A nanobody against a Prevotella antibiotic biosynthesis monooxygenase

A histidine sits in the middle of a largely helical patch on the target, an antibiotic biosynthesis monooxygenase from an unclassified Prevotella. Its ring can both accept hydrogen bonds and lie against nonpolar side chains. The binder is a nanobody, numbered sequentially along its chain and not by an antibody scheme. All structures here are computed, and every verdict on binding is drawn from those models, not from measurement.

Target sequence: MIRLNCFFTLADEEKKKAFVSLAQELVEKSRTDAGCIAYDILFSCTNPLAGMICETWQDQASLDLHAHAEHFTRLVPQIKALTVEGMKRDDFLF

Starting binder: EVQLQESGGGLVQAGGSLRLSCAASGSFFRTYSAGWYRQAPGKQREVVAVIKSDGSPAYVDSVKGRFTISRDNAKNTVYLQMNSLKPEDTAVYYCNVLNKRVDYTIEWGKGTLVTVSS

In silico complex, binder last:
């Protein structure tokens, strides 16, 4: 299985409001992708503008297909554009 | 910019084969992950197969063992070999690519129609 932790920071509360709207749809639709075991977006309790997308995928093929899904290709570019400097992704095999 | 042109669709009998081609323009093709997608009437466009820049493929379960995705980086071309075609494979087929920045600046093309008769 593969665990992804994708860290991000938002510039202000206006950006966070827009981010959360897009993120709710991304989470809902990504949870229905084949091989998705877990998918959520979390905010830091000590920095409310910082957060993490946490994902667990059955295998690399499932993750590769997810990266081409309609909701991914439509929503992820908009979400990244709201972040200060994109996302830092840490991959874990287990 | 990368521009895409799909071709190779047509009418075939069930059990038949088709080879789809996706010609890409632009100097960045080698670094892109590529995918084939399809849209049946009244349904959303769905991913069918993907191939990473290193040639590693992945397939949805409904086509695994019947379809083969491949790429030719020298010709900037992605292929979909479709064997053992079924009527449920009837759709408009599209290709697209993901750049390294996950920036989907490429508009969807017209696609290529595949019709599989029973």
């Amino acid at each position: 299985m593969i665990r992804l932790n994708c860290f991000f920071t938002l510039a202000d509360e206006e950006k966070k409001k827009a981010f959360v709207s897009l993120a709710q749809e991304l989470v809902e639709k990504s949870r229905t992708d084949a091989g998705c075991i877990a998918y959520d977006i979390l905010f830091s309790c000590t920095n409310p503008l910082a957060g993490m997308i946490c994902e667990t995928w059955q295998d690399q093929a499932s993750l590769d297909l997810h990266a081409h899904a309609e909701h991914f290709t439509r929503l992820v570019p908009q979400i990244k554009a709201l972040t200060v400097e994109g996302m830092k992704r840490d991959d874990f095999l287990f | 910019e990368v521009q895409l042109q799909e071709s190779g669709g047509g009418l075939v009998q069930a059990g038949g084969s088709l080879r789809l081609s996706c010609a890409a323009s632009g100097s960045f093709f080698r670094t892109y992950s590529a995918g084939w997608y399809r849209q049946a009437p009244g349904k959303q466009r769905e991913v069918v197969a993907v191939i990473k820049s290193d040639g590693s493929p992945a397939y949805v379960d409904s086509v695994k063992g019947r379809f083969t995705i491949s790429r030719d980086n020298a010709k900037n071309t992605v292929y979909l070999q479709m064997n053992s075609l079924k009527p449920e494979d009837t759709a408009v087929y599209y290709c697209n690519v993901l750049n390294k920045r996950v920036d989907y600046t490429i508009e969807w093309g017209k696609g290529t129609l595949v019709t599989v008769s029973s």

The histidine is H68. At the outset, binder S33 and Y37 hydrogen-bond to it, while binder V47, V50 and L98 lie against it. To one side, binder K52 pairs with target D64, and binder A58 rests on target A61 and L65. To the other, CDR3 reaches target F72 and T73. Each design mutates the baseline, meaning the best binder so far, and mutated positions always belong to the binder.

1. This design changes K to R at position 52 in CDR2 and D to E at position 103 in CDR3. K52 forms a salt bridge with target D64, whereas D103 has no lasting partner. The binder is predicted to be a much stronger hit, and it becomes the baseline. R52 keeps the bridge, and E103 makes another with target K80. The extra methylene of glutamate probably supplies the reach, although arginine may share the credit.

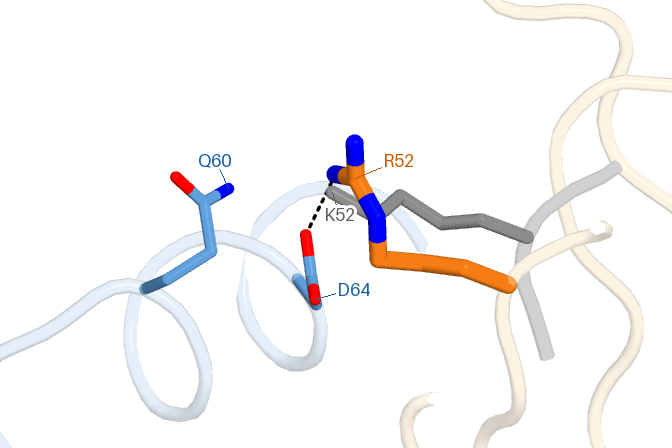
K to R at position 52 beside target Q60 and D64, with the old side chain gray, the new one orange and target residues blue. Only one of the repeated predictions is pictured each time, with dashes for its possible hydrogen bonds; only those that persist from model to model count as bonds in the text.

2. The mutations are Y to F at position 59 in CDR2 and L to Y at position 98 in CDR3. Y59 grazes target L65, and L98 lies against target H68. Adding them should make binding much weaker, so neither is kept. F59 remains marginal, while Y98 meets target A67 and F72 in place of H68. Giving up the histidine contact is a plausible cost.

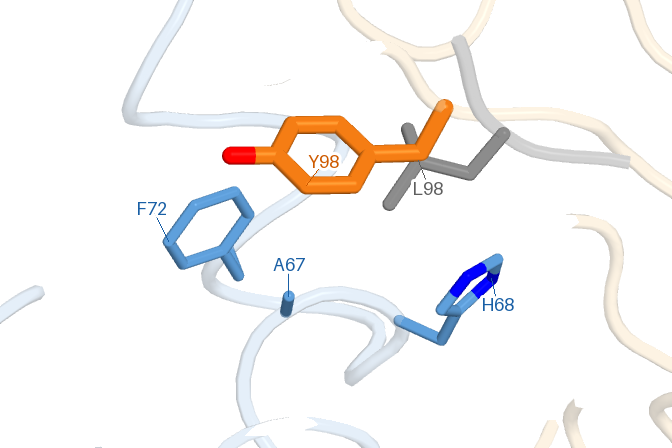
L to Y at position 98, with target A67, H68 and F72.

3. Here V becomes I at position 50 in CDR2, Y becomes M at position 59, and L becomes G at position 98. V50 covers target D64, L65 and H68, Y59 skims L65, and L98 touches H68. With these installed, the binder is expected to prove far inferior, and the baseline stands. The model cannot place it reliably. Glycine removes a side chain from the histidine and isoleucine may crowd it, but the effects cannot be separated.

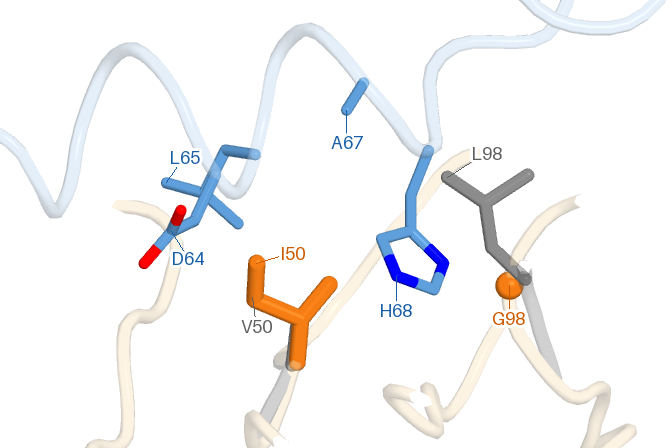
V to I at position 50 and L to G at position 98, overlaid on the earlier pose with target D64, L65, A67 and H68.

4. The design combines R to L at position 52 with L to F at position 98, replacing the salt bridge partner of target D64 and a neighbor of target H68. Assuming the binder acquires both, the modelled complex is much less stable, and they are dropped. No dependable binding geometry emerges. Leucine cannot pair with a carboxylate, which may compound a poor fit of the rigid ring at 98.

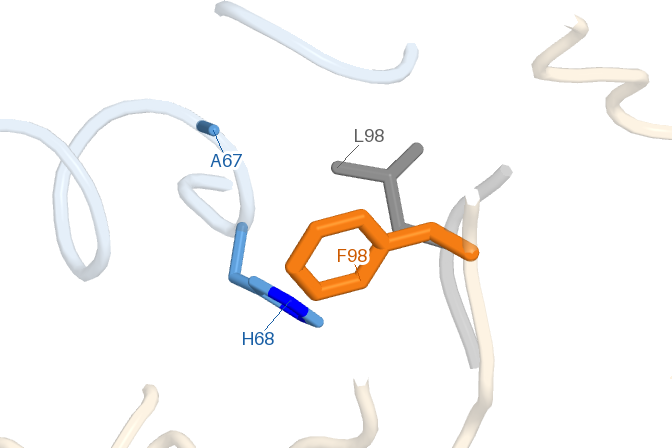
L to F at position 98, overlaid on the earlier pose with target A67 and H68.

5. S changes to L at position 33 in CDR1, and Y to Q at position 59. S33 hydrogen-bonds to target H68, while Y59 hardly reaches target L65. This binder is a far weaker predicted hit and is set aside. Its placement is uncertain. The likelier cause is leucine, which trades a small hydroxyl for bulk that cannot hydrogen-bond.

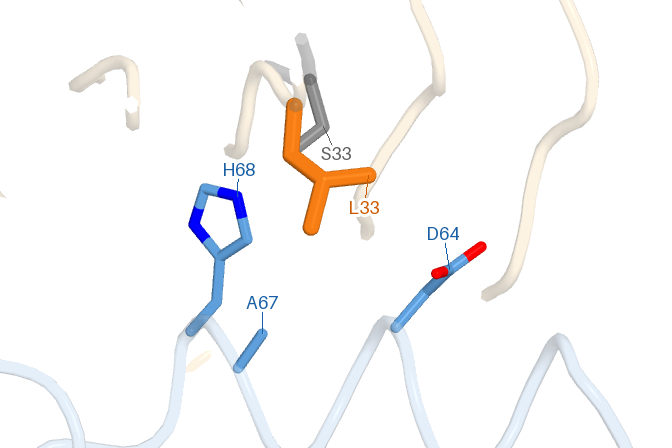
S to L at position 33, with target D64, A67 and H68.

6. The mutations are L to F at position 98, against target H68, and E to D at position 103, which bridges to target K80. Adding them should weaken binding, so the baseline is unchanged. F98 only brushes H68 and F72, D103 holds no steady contact, and binder V47 loses H68. The result fits the idea that aspartate is too short, though phenylalanine may also contribute.

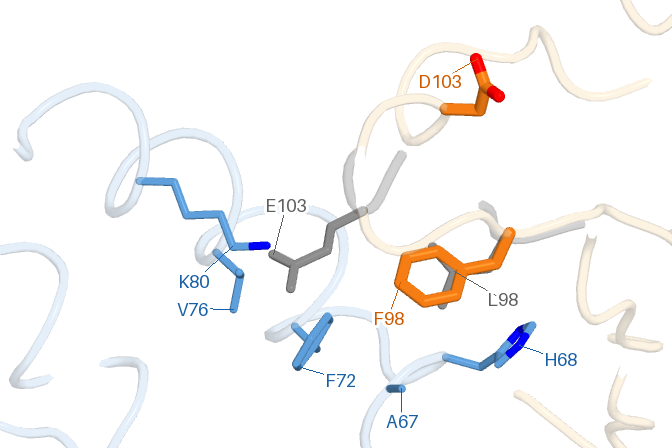
L to F at position 98 and E to D at position 103, with target A67, H68, F72, V76 and K80.

7. The sole mutation is G to H at position 35 in CDR1, where glycine lightly touches target H68. With histidine installed, the binder is predicted to be far inferior, and glycine stays. The model finds no convincing arrangement. A ring here probably occupies space that the target's own histidine needs.

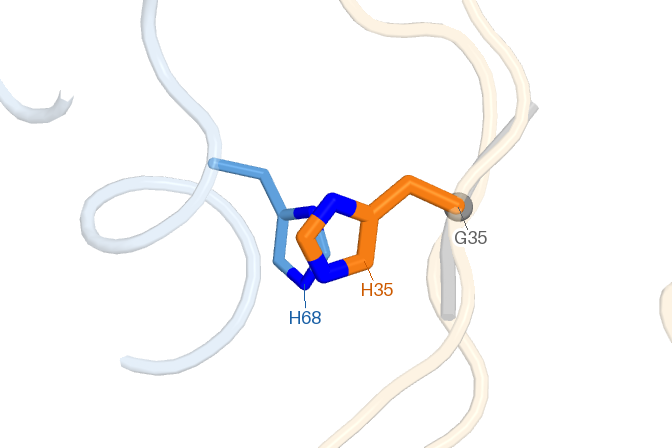
G to H at position 35, overlaid on the earlier pose with target H68.

8. This design changes V to Y at position 50, A to Q at position 58 in CDR2, and K to H at position 100 in CDR3. V50 contacts target D64, L65 and H68, A58 contacts A61 and L65, and K100 has no regular partner. The resulting complex is computed to be much less stable, and none is retained. Its geometry is unresolved. Enlarging two small residues that face the helix could hold the proteins apart.

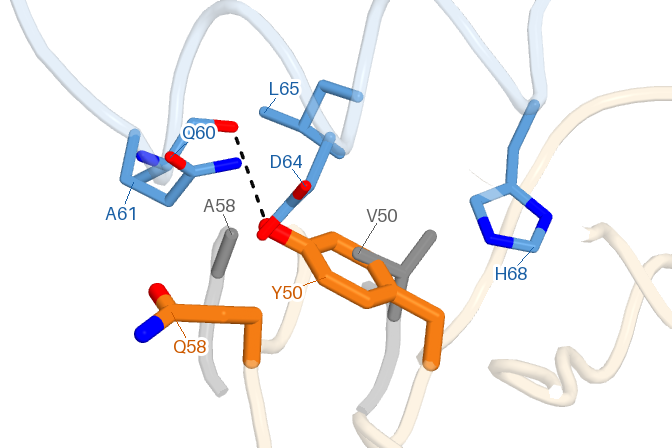
V to Y at position 50 and A to Q at position 58, with target Q60, A61, D64, L65 and H68.

9. A changes to T at position 58, where the methyl group rests on target A61 and L65. The binder with threonine is a much weaker predicted hit, so alanine remains. T58 touches the same residues, and the contacts therefore do not explain the loss. Perhaps the fit is too close for a branched, partly polar side chain.

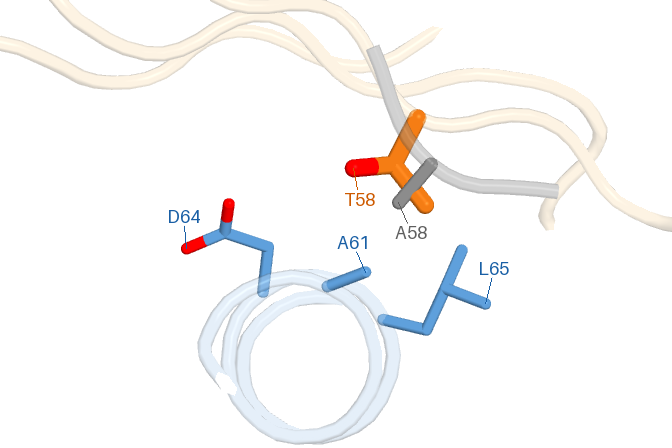
A to T at position 58, with target A61, D64 and L65.

10. The design pairs Y to W at position 59, at the edge of target L65, with E to Y at position 103, the partner of target K80. Adding these should make binding weaker, and both are discarded. W59 is still peripheral. Y103 lies against target P77 and K80, but this packing seems not to repay the lost salt bridge.

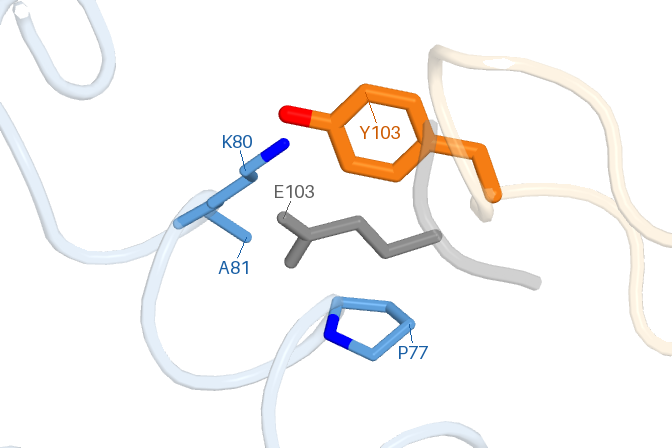
E to Y at position 103, with the old binder overlaid on the new pose beside target P77, K80 and A81.

11. In CDR3, Y changes to E at position 104 and T to L at position 105. Neither old residue holds a steady target contact in the baseline. With both installed, the binder is expected to prove superior, and it becomes the baseline. E104 settles against target P77 and L105 against target T73. The loop appears to gain a broader footing on the helix, though neither mutation is tested alone.

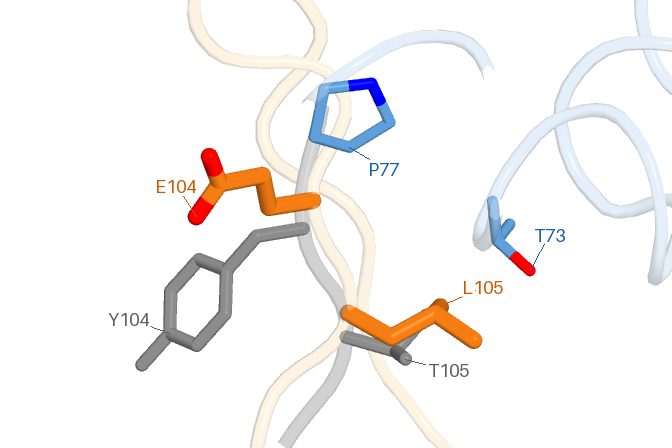
Y to E at position 104 and T to L at position 105, with target T73 and P77.

12. The mutations are V to N at position 50 and E to Y at position 103. V50 lies across target D64, L65 and H68, while E103 now touches F72 as well as bridging to K80. Assuming the binder acquires both, the predicted complex is far less stable, and the baseline holds. No trustworthy pose results. A polar amide may suit the valine's packing site poorly, and tyrosine again removes the charge.

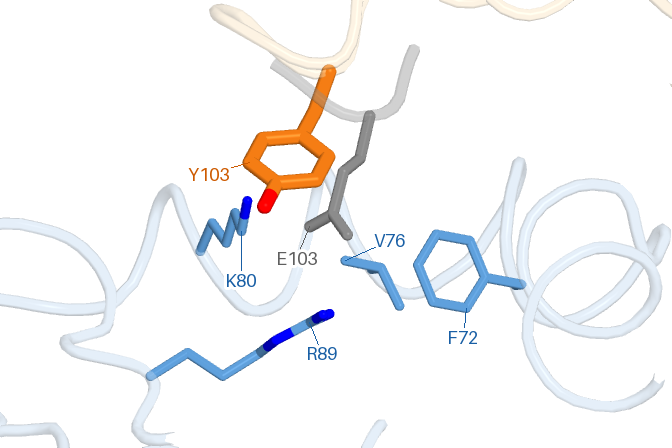
E to Y at position 103, overlaid on the earlier pose with target F72, V76, K80 and R89.

13. Within CDR3, L becomes M at position 98, K becomes R at position 100, and I becomes F at position 106. L98 contacts target A67 and H68, and the other two have no consistent partner. This binder is a stronger predicted hit and takes over as baseline. M98 stays on H68, F106 remains unengaged, and R100 forms a salt bridge with target D64. That bridge may drive the gain, despite bringing R100 near the like charge of target R89.

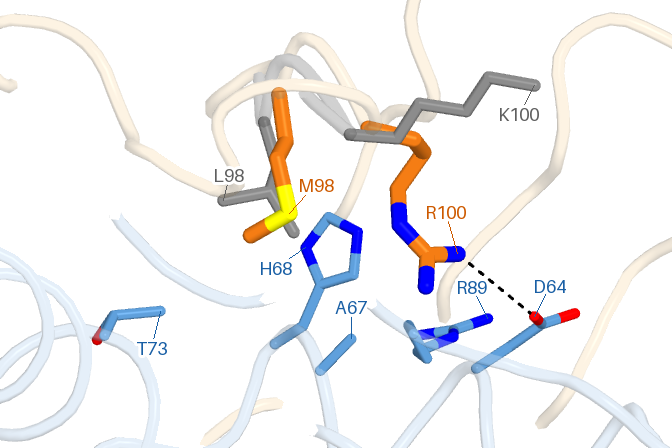
L to M at position 98 and K to R at position 100, with target D64, A67, H68, T73 and R89.

14. This design changes S to D at position 33, R to K at position 101 in CDR3, and E to P at position 103. S33 hydrogen-bonds to target H68, R101 grazes K80, and E103 touches F72 while bridging to K80 and R89. Adding them should make binding much weaker, so all are dropped. D33 only skims H68, K101 remains marginal, and P103 keeps just F72. The lost polar bonds probably outweigh a contact gained between binder M98 and target A67.

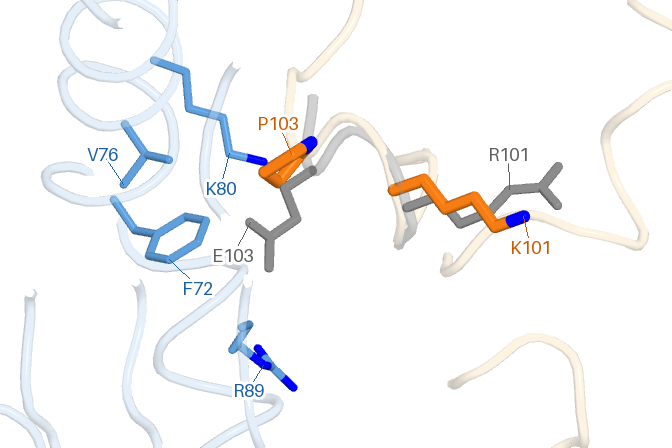
E to P at position 103 and R to K at position 101, with target F72, V76, K80 and R89.

15. A changes to I at position 58, against target A61 and L65, and E to I at position 104, against target P77. With these installed, the binder is predicted to be far inferior, and the baseline stands. I58 additionally reaches target D64, but I104 nearly leaves P77. Binder V50 loses its packing on D64 and L65, and R52 its packing on D64. Bulk at 58 may wedge CDR2 away, consistent with the threonine result.

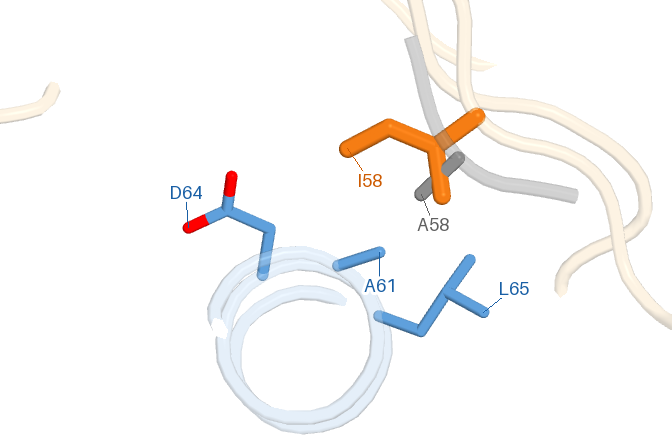
A to I at position 58, with target A61, D64 and L65.

16. In CDR1, A becomes G at position 34 and G becomes Y at position 35. Both old residues lightly touch target H68. The modelled complex with these mutations is much less stable, and neither is kept. The binder cannot be positioned with confidence. Like histidine before it, tyrosine at 35 is probably too large, although the change at 34 may also matter.

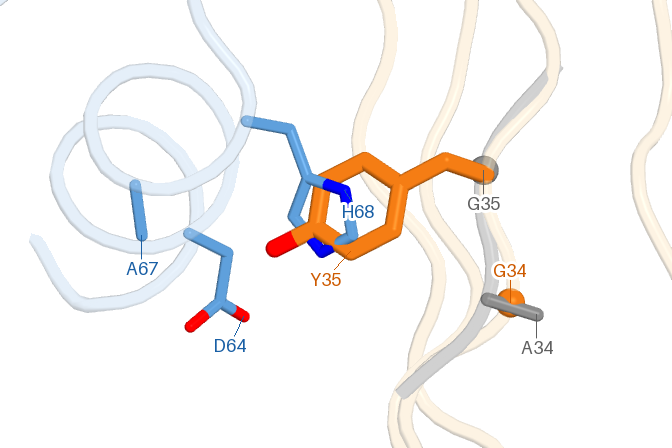
G to Y at position 35 and A to G at position 34, overlaid on the earlier pose with target D64, A67 and H68.

17. The sole mutation is G to S at position 35, where glycine skims target H68. The binder with serine is a stronger predicted hit and becomes the baseline. S35 itself still makes little contact, but its neighbors shift. Binder Y37 now hydrogen-bonds to the backbone of H68, R100 packs against that histidine, and V50 releases target D64 and L65. Serine seems small enough to fit and may help indirectly by reseating the histidine.

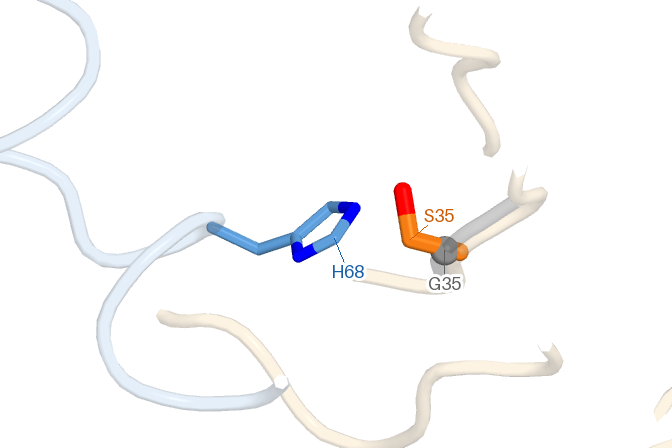
G to S at position 35, with target H68.

Design 17 is the best overall. It carries S35, R52, M98, R100, E103, E104, L105 and F106, and is predicted to bind far better than the starting nanobody, with a confidently modelled interface.

Final binder: EVQLQESGGGLVQAGGSLRLSCAASGSFFRTYSASWYRQAPGKQREVVAVIRSDGSPAYVDSVKGRFTISRDNAKNTVYLQMNSLKPEDTAVYYCNVMNRRVEELFEWGKGTLVTVSS

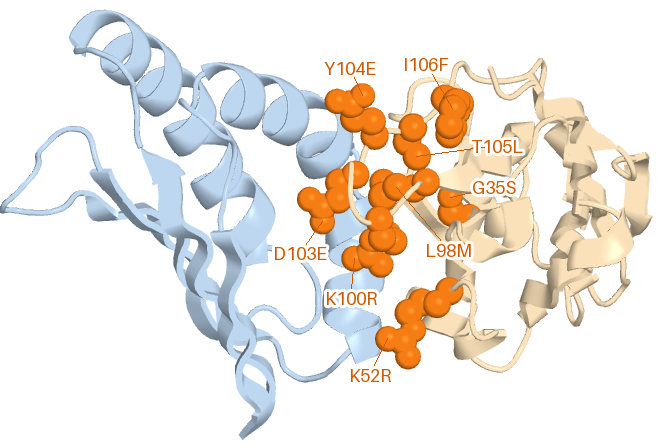
The final complex, with the target pale blue, the binder pale orange and side chains that differ from the start as orange spheres.

The predictions favor a binder that closely surrounds target H68, with hydrogen bonds from S33 and Y37 and packing from V47, V50 and a flexible aliphatic residue at 98. Position 35 should be small, preferably serine, and position 58 does best as alanine against target A61 and L65. Complementary charges flank this core: arginines at 52 and 100 for target D64, and glutamate at 103 for target K80. E104 and L105 extend the contact to target P77 and T73.

The models disfavor rings at 35 and branching at 58 most directly. On the less certain evidence of combined mutations, they also argue against aromatics or glycine at 98, replacing S33 or V50, removing the charge at 52, and shortening or neutralizing the acid at 103.